Side-chain requirements of a minibinder against an ArsC family protein

The surface that this minibinder covers on its target, an ArsC family protein from Leptonema illini, is made of several loops and their adjoining helices. It is rich in lysine, with small residues such as glycine, serine and threonine in between. The binder has 63 residues in three helices. Every structure and every verdict on binding here comes from computation, not from experiment.

Target sequence: MGIRLYGYRKCGTSNKAEKLFKDAGLDYEFVDITEKAPTVAFLKKVLKQAVNPDGSRSIPLAKLANPSSTTYRELNMKEKLATLKEDELLALLASHSKMIKRPVVTDGERFTVGLNEELFEKIWIKA

Starting binder sequence: SFLDILRELNWTEQDFRNFMMDLRDDYIDLIEGSSSEQEIERLRREYRELRREKERQYREYLQ

Structure prediction before any mutation:
Amino acid sequence: MGIRLYGYRKCGTSNKAEKLFKDAGLDYEFVDITEKAPTVAFLKKVLKQAVNPDGSRSIPLAKLANPSSTTYRELNMKEKLATLKEDELLALLASHSKMIKRPVVTDGERFTVGLNEELFEKIWIKA
Amino acid sequence: SFLDILRELNWTEQDFRNFMMDLRDDYIDLIEGSSSEQEIERLRREYRELRREKERQYREYLQ
Repeated sequence: MGIRLYGYRKCGTSNKAEKLFKDAGLDYEFVDITEKAPTVAFLKKVLKQAVNPDGSRSIPLAKLANPSSTTYRELNMKEKLATLKEDELLALLASHSKMIKRPVVTDGERFTVGLNEELFEKIWIKA
Repeated sequence: SFLDILRELNWTEQDFRNFMMDLRDDYIDLIEGSSSEQEIERLRREYRELRREKERQYREYLQ
């Protein structure tokens, strides 16, 4: 499986990640999450396999949510993250794709969440 | 609170700058979708207030 970048065309962090990949000559497929919403199954896989900057795996579900979005505030996601079960939270993210943290990058084996230039260099560009 | 998010997720300066970029982009998107001058002005005011609040909270987090 080749590299896929899950993002949003109106999102600056997604565009910046694309520019890093293009400048490095890295081949990838862009997937617009507002056109093709990630499934709960995909998000669960991301949650378990995403790499932290320190190299450790699994991230807290809160890192998969975008607190900048108006939907996050409107749904009181901070409270929901503390009270709802994982599958309920992932369903909310899948049904409100702009609430998903961007970008999510994967080749099917490796996963990263969010824009981190040092992590991108280590995992995607220099790998 | 936003301070709780910062602390629980151990945000770096890069994380905060990305958050602020996403916040701005979300409001630009909302404004572009509005046909009402009154709603546009409300959204602009709301964005300015949020930006100022989040910047203040981030400075507090650094202390």

In the starting design, the binder's first helix lies against target Lys63 and Lys78, while its second supplies most of the contacts, running from target Asn116 past Thr13 to Lys10 and Thr70. Each candidate edits the working design, the best binder so far, and is compared with it.

Where aspartate 25 is changed to asparagine, predicted affinity falls steeply. Asp25, in the second helix, hydrogen bonds to the backbone of target Gly12, but the edited binder cannot be placed reliably. The two side chains are close in size, which suggests that the carboxylate matters.

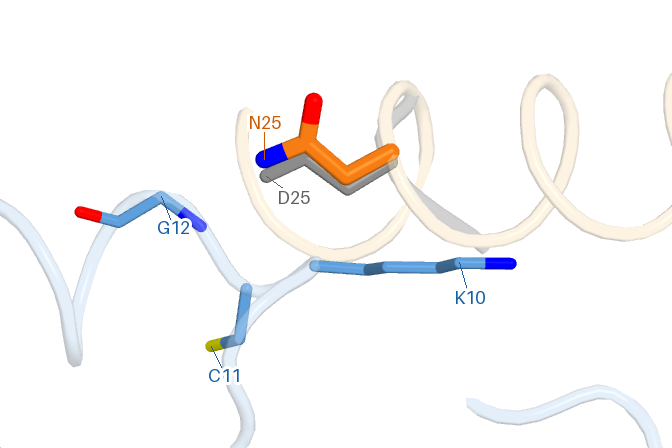
Aspartate 25 to asparagine, overlaid on the earlier pose, with the old side chain gray, the new one orange and target Lys10, Cys11 and Gly12 blue. These views use one predicted model apiece and draw its polar contacts as dashes; the text counts only contacts that most of the models share.

At first look, aspartate 26 to glutamate seems to help predicted binding. This second-helix residue keeps its hydrogen bond to the backbone of target Thr70, adds one to that side chain, and packs against target Ser69 and Thr70. The extra methylene probably supplies the reach, and Glu26 enters the working design.

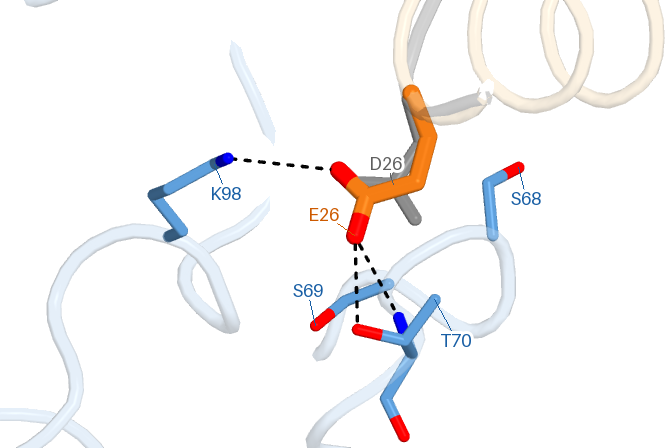
Aspartate 26 to glutamate, with target Ser68, Ser69, Thr70 and Lys98.

If the binder is edited from glutamine 14 to glutamate, it is expected to bind more strongly. Early in the second helix, the residue retains its packing against target Asn116 and its hydrogen bond to the backbone of target Glu117, and now rests against Glu117 too. Binder Asp22 and Tyr27 gain packing against target Thr13 and Thr70, respectively. These gains apparently outweigh having two acids close together, and Glu14 is kept.

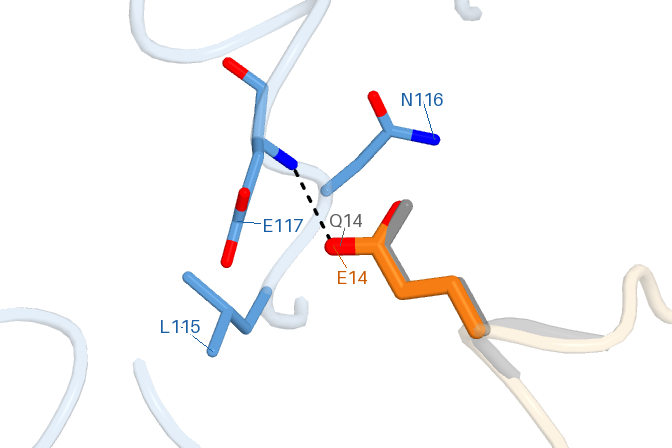
Glutamine 14 to glutamate, with target Leu115, Asn116 and Glu117.

Where leucine 23 to phenylalanine and glutamate 39 to leucine are combined, modelled affinity drops sharply, and no dependable pose emerges. Leu23 sits against target Ser68, whereas Glu39, in the third helix, has no stable contact. Crowding by the ring is plausible, although the edits cannot be separated.

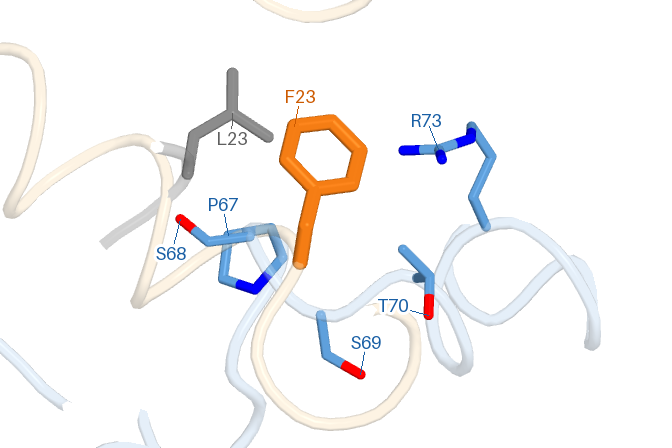
Leucine 23 to phenylalanine, overlaid on the earlier pose, with target Pro67, Ser68, Thr70 and Arg73.

Glutamate 32 to leucine seems to hurt predicted binding badly. Glu32, late in the second helix, forms a salt bridge with target Lys10, while leucine finds no lasting partner. Other contacts disappear too, including binder Asp29's packing against that lysine and a salt bridge that the working design now makes between Glu26 and target Lys98.

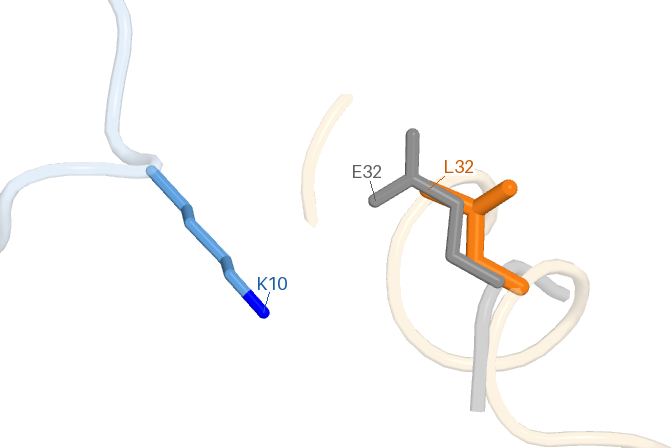
Glutamate 32 to leucine, with target Lys10.

If phenylalanine 19 is edited to asparagine, the binder is expected to bind far less strongly. In the middle of the second helix, the ring packs against target Pro67 and Ser68. Asparagine keeps the backbone hydrogen bond to Ser68 and adds another through its side chain, but loses the packing, and binder Ile5 parts from target Lys78. A polar bond appears a poor exchange for nonpolar coverage here.

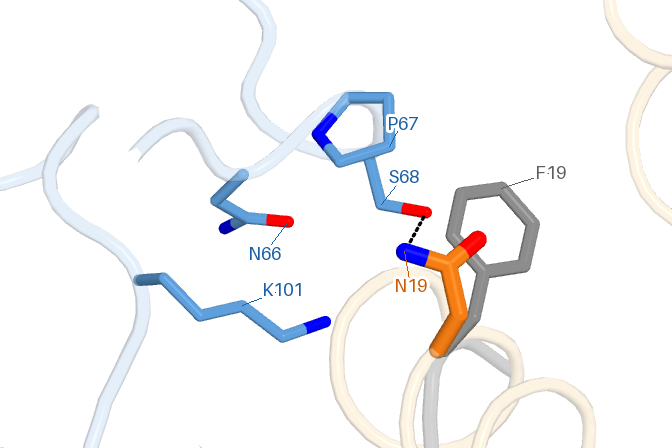
Phenylalanine 19 to asparagine, with target Asn66, Pro67, Ser68 and Lys101.

Where glutamate 8 is shortened to aspartate, predicted affinity is preserved. Either acid reaches from the first helix to form a salt bridge with target Lys78, whose flexibility probably absorbs the difference. Binder Asp22 loses its packing against target Thr13 without evident cost. The working design keeps Glu8.

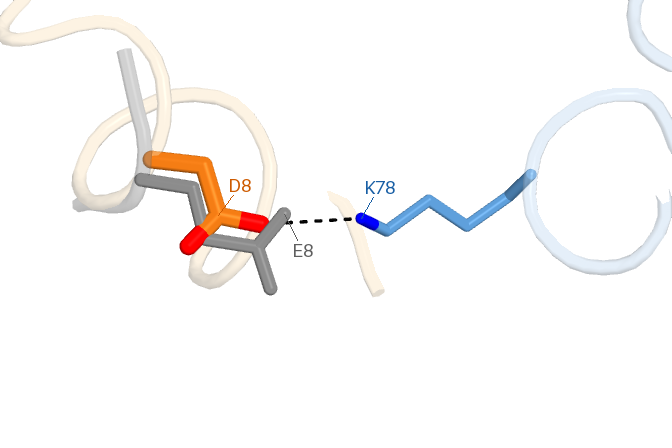
Glutamate 8 to aspartate, with target Lys78.

Aspartate 25 to glutamate appears very damaging to modelled binding. The charge is conserved, yet the binder no longer settles into a credible pose. Taken with the asparagine result, this suggests that the hydrogen bond to the backbone of target Gly12 needs a side chain that is both acidic and short.

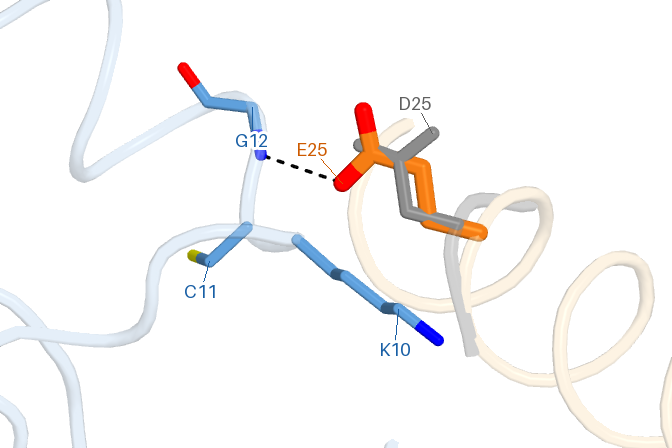
Aspartate 25 to glutamate, with target Lys10, Cys11 and Gly12.

If the binder takes both phenylalanine 19 to isoleucine and aspartate 29 to tyrosine, it is predicted to bind less strongly. Ile19 still packs against target Pro67, though no longer against Ser68. Tyr29 lies against target Lys10 but gives up the aspartate's hydrogen bond to target Tyr8 and its salt bridges with Lys10 and Lys98. A new bridge from binder Asp22 to target Lys101 apparently cannot compensate, and either edit may contribute to the loss.

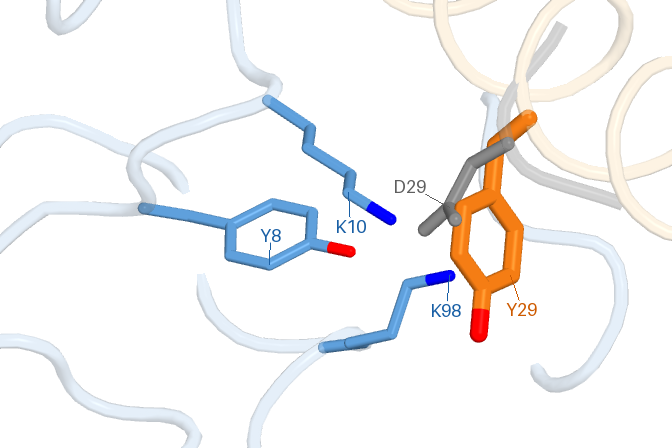
Aspartate 29 to tyrosine, with target Tyr8, Lys10 and Lys98.

Where aspartate 4 to histidine accompanies glutamate 14 to leucine, computed affinity falls a long way, and the pose becomes uncertain. Asp4, in the first helix, only grazes target Lys78, while Glu14 bonds to the backbone of target Glu117. A leucine side chain cannot make that bond, so it is the likelier cause, though not an isolated one.

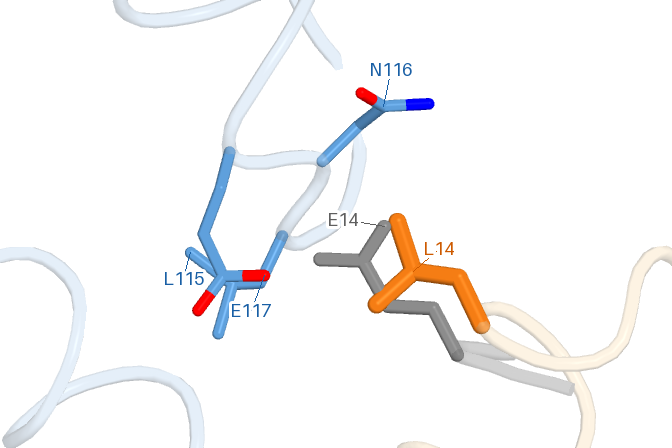
Glutamate 14 to leucine, with target Leu115, Asn116 and Glu117.

Leucine 9 to tyrosine seems to harm predicted binding severely. Leu9 rests the first helix against target Ala62 and Lys63, and with tyrosine there is no trustworthy placement of the binder. The site may be too tight for a larger, rigid ring.

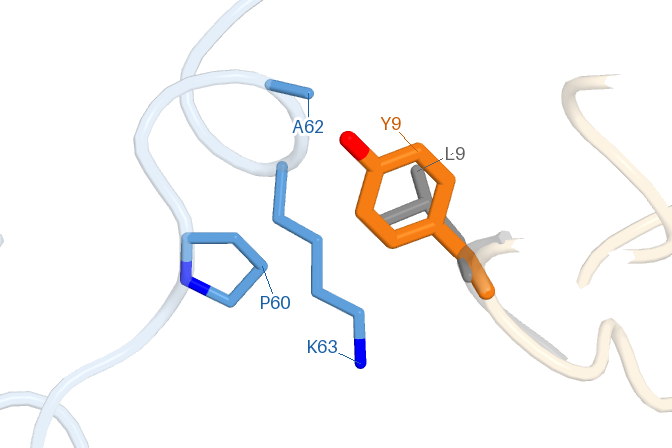
Leucine 9 to tyrosine, with target Pro60, Ala62 and Lys63.

If arginine 17 is edited to leucine and leucine 23 to isoleucine, binding is expected to be much weaker. Position 17 has no steady target contact before or after, and Ile23 still meets target Ser68. The bridge from binder Glu26 to target Lys98 is lost, as is binder Asp22's packing against target Thr13, but the contacts at the edited positions do not explain so large a decline.

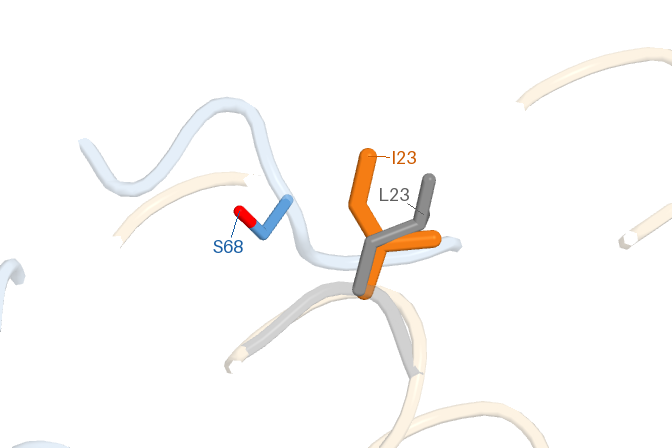
Leucine 23 to isoleucine, with target Ser68.

Where leucine 9 to glutamine is paired with glutamate 26 to arginine, predicted affinity plunges, and the binder adopts a different pose. Position 9 leaves target Ala62 and Lys63 for a backbone hydrogen bond with target Lys10, while position 26 leaves target Ser69, Thr70 and Lys98 for Thr13. Lost hydrophobic packing, a reversed charge beside Lys98, or both could drive the shift.

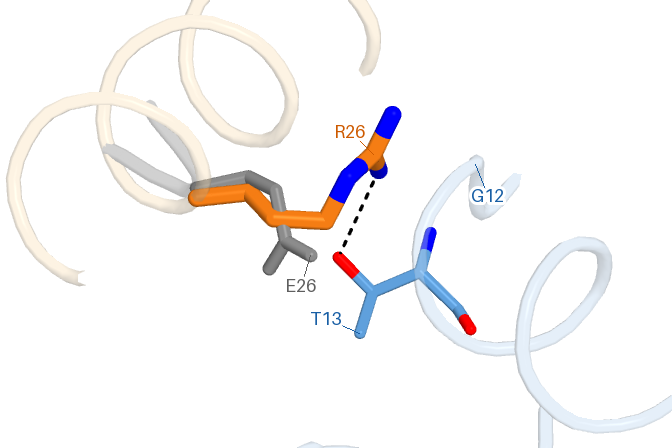
Glutamate 26 to arginine, with the old binder overlaid on the new pose, near target Gly12 and Thr13.

Aspartate 22 to glutamate seems neutral for predicted binding. This central second-helix residue keeps its hydrogen bond to target Thr13 and gains packing against target Cys11 and a salt bridge with target Lys101. Binder Glu26 meanwhile loses contact with target Ser69, perhaps offsetting the gain. Asp22 stays.

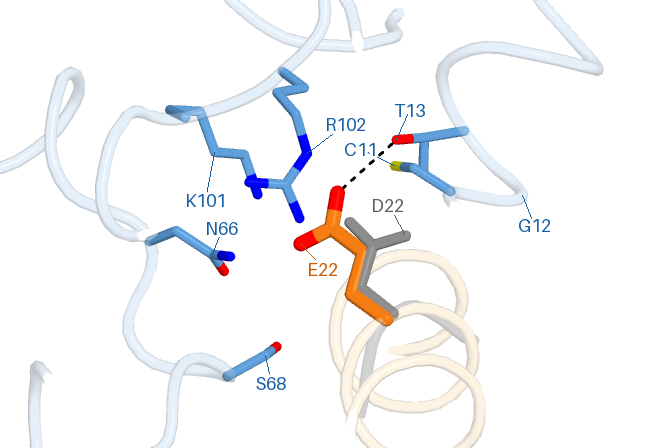
Aspartate 22 to glutamate, with target Cys11, Thr13 and Lys101.

If the binder takes tryptophan 11 to tyrosine and methionine 21 to glutamate, it is predicted to bind more strongly. In the loop after the first helix, Trp11 packs against target Pro67, whereas Tyr11 only brushes target Pro67 and Lys101. Glu21 preserves the methionine's contact with target Gly12 and adds a salt bridge to target Lys16. That bridge is a plausible explanation, but neither edit is tested alone. Both enter the working design.

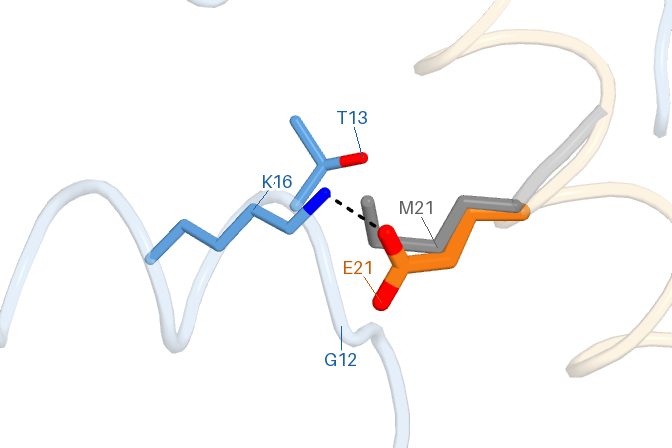
Methionine 21 to glutamate, with target Gly12, Thr13 and Lys16.

Where glutamate 14 to aspartate and glutamate 32 to glutamine are made together, modelled affinity declines. Asp14 loses the glutamate's hold on target Asn116 and the Glu117 backbone, probably because it is too short. Position 32 by now only skims target Lys10 with either side chain, so the contacts point toward position 14 without proving it responsible.

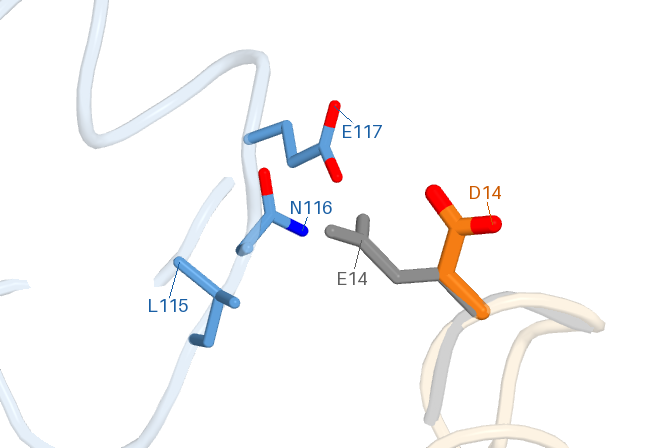
Glutamate 14 to aspartate, with target Leu115, Asn116 and Glu117.

Glutamate 14 to lysine seems to weaken predicted binding greatly. A positive charge might be thought to suit target Glu117, yet no reliable pose results. Glutamine and glutamate share a length and can both accept a hydrogen bond from the target backbone, which lysine's side chain cannot. That bond may matter more than the neighboring charge.

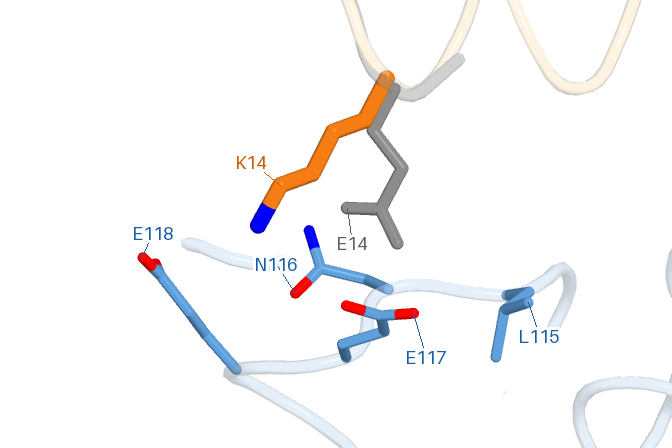
Glutamate 14 to lysine, with target Asn116, Glu117 and Glu118.

If glutamate 8 is edited to arginine, the binder is expected to bind less strongly. The salt bridge with target Lys78 disappears with nothing steady in its place, and binder Leu50, in the third helix, loses its packing against target Arg73. Since aspartate is tolerated at position 8, charge appears more important there than length.

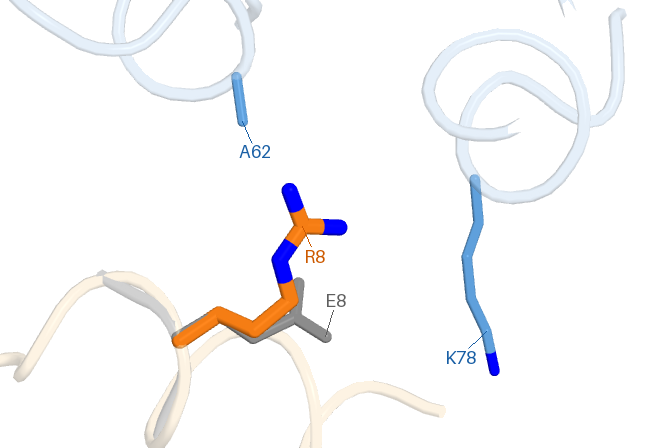
Glutamate 8 to arginine, with target Ala62 and Lys78.

Where aspartate 29 to tyrosine is made alone, predicted affinity falls heavily. The hydrogen bond to target Tyr8 and the salt bridges with target Lys10 and Lys98 give way to glancing contacts with Tyr8 and Lys98. Binder Tyr27 and Leu50 also lose packing against target Thr70 and Arg73, respectively. A bulky neutral ring seems unable to replace a compact acid between the lysines.

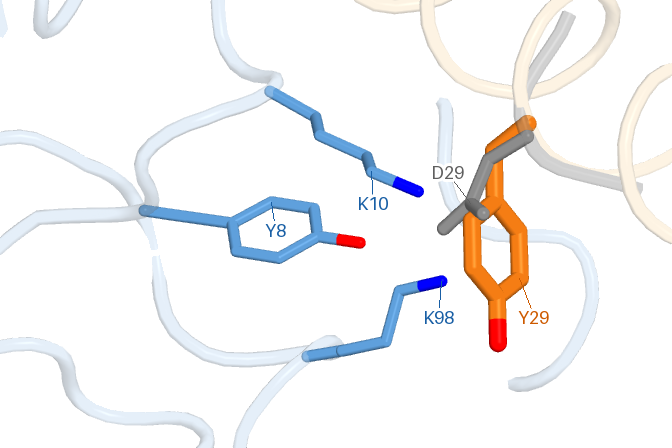
Aspartate 29 to tyrosine, beside target Tyr8, Lys10 and Lys98.

The best design overall carries tryptophan 11 to tyrosine, glutamine 14 to glutamate, methionine 21 to glutamate and aspartate 26 to glutamate. It is predicted to bind far better than the starting design, and its interface is modelled with confidence.

Final binder sequence: SFLDILRELNYTEEDFRNFMEDLRDEYIDLIEGSSSEQEIERLRREYRELRREKERQYREYLQ

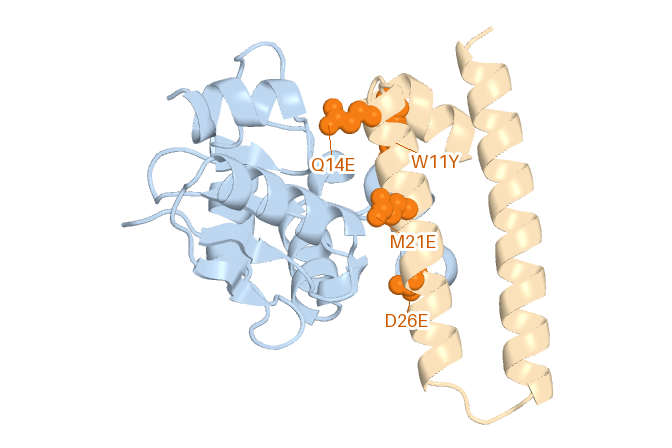
The whole final complex, with the target pale blue, the binder pale orange and the side chains that differ from the start as orange spheres.

Against this target, the predictions favor an acidic second helix with each side chain matched in length to its site. Aspartate suits binder position 25, at the backbone of target Gly12, and position 29, between target Lys10 and Lys98. Glutamate suits position 26, reaching target Thr70, and position 14, reaching the backbone of target Glu117. It probably also suits position 21, beside target Lys16, and is worth retaining at 32. Either acid serves at positions 8 and 22.

The predictions also favor closely fitted nonpolar contacts: binder Leu9 against target Ala62 and Lys63, Phe19 over target Pro67 and Ser68, and, less certainly, Leu23 against target Ser68. They weigh against enlarging these leucines to aromatic rings, exchanging the phenylalanine for a small polar residue, and replacing the interface acids with hydrophobic or basic side chains, even where a nearby target charge seems to invite it.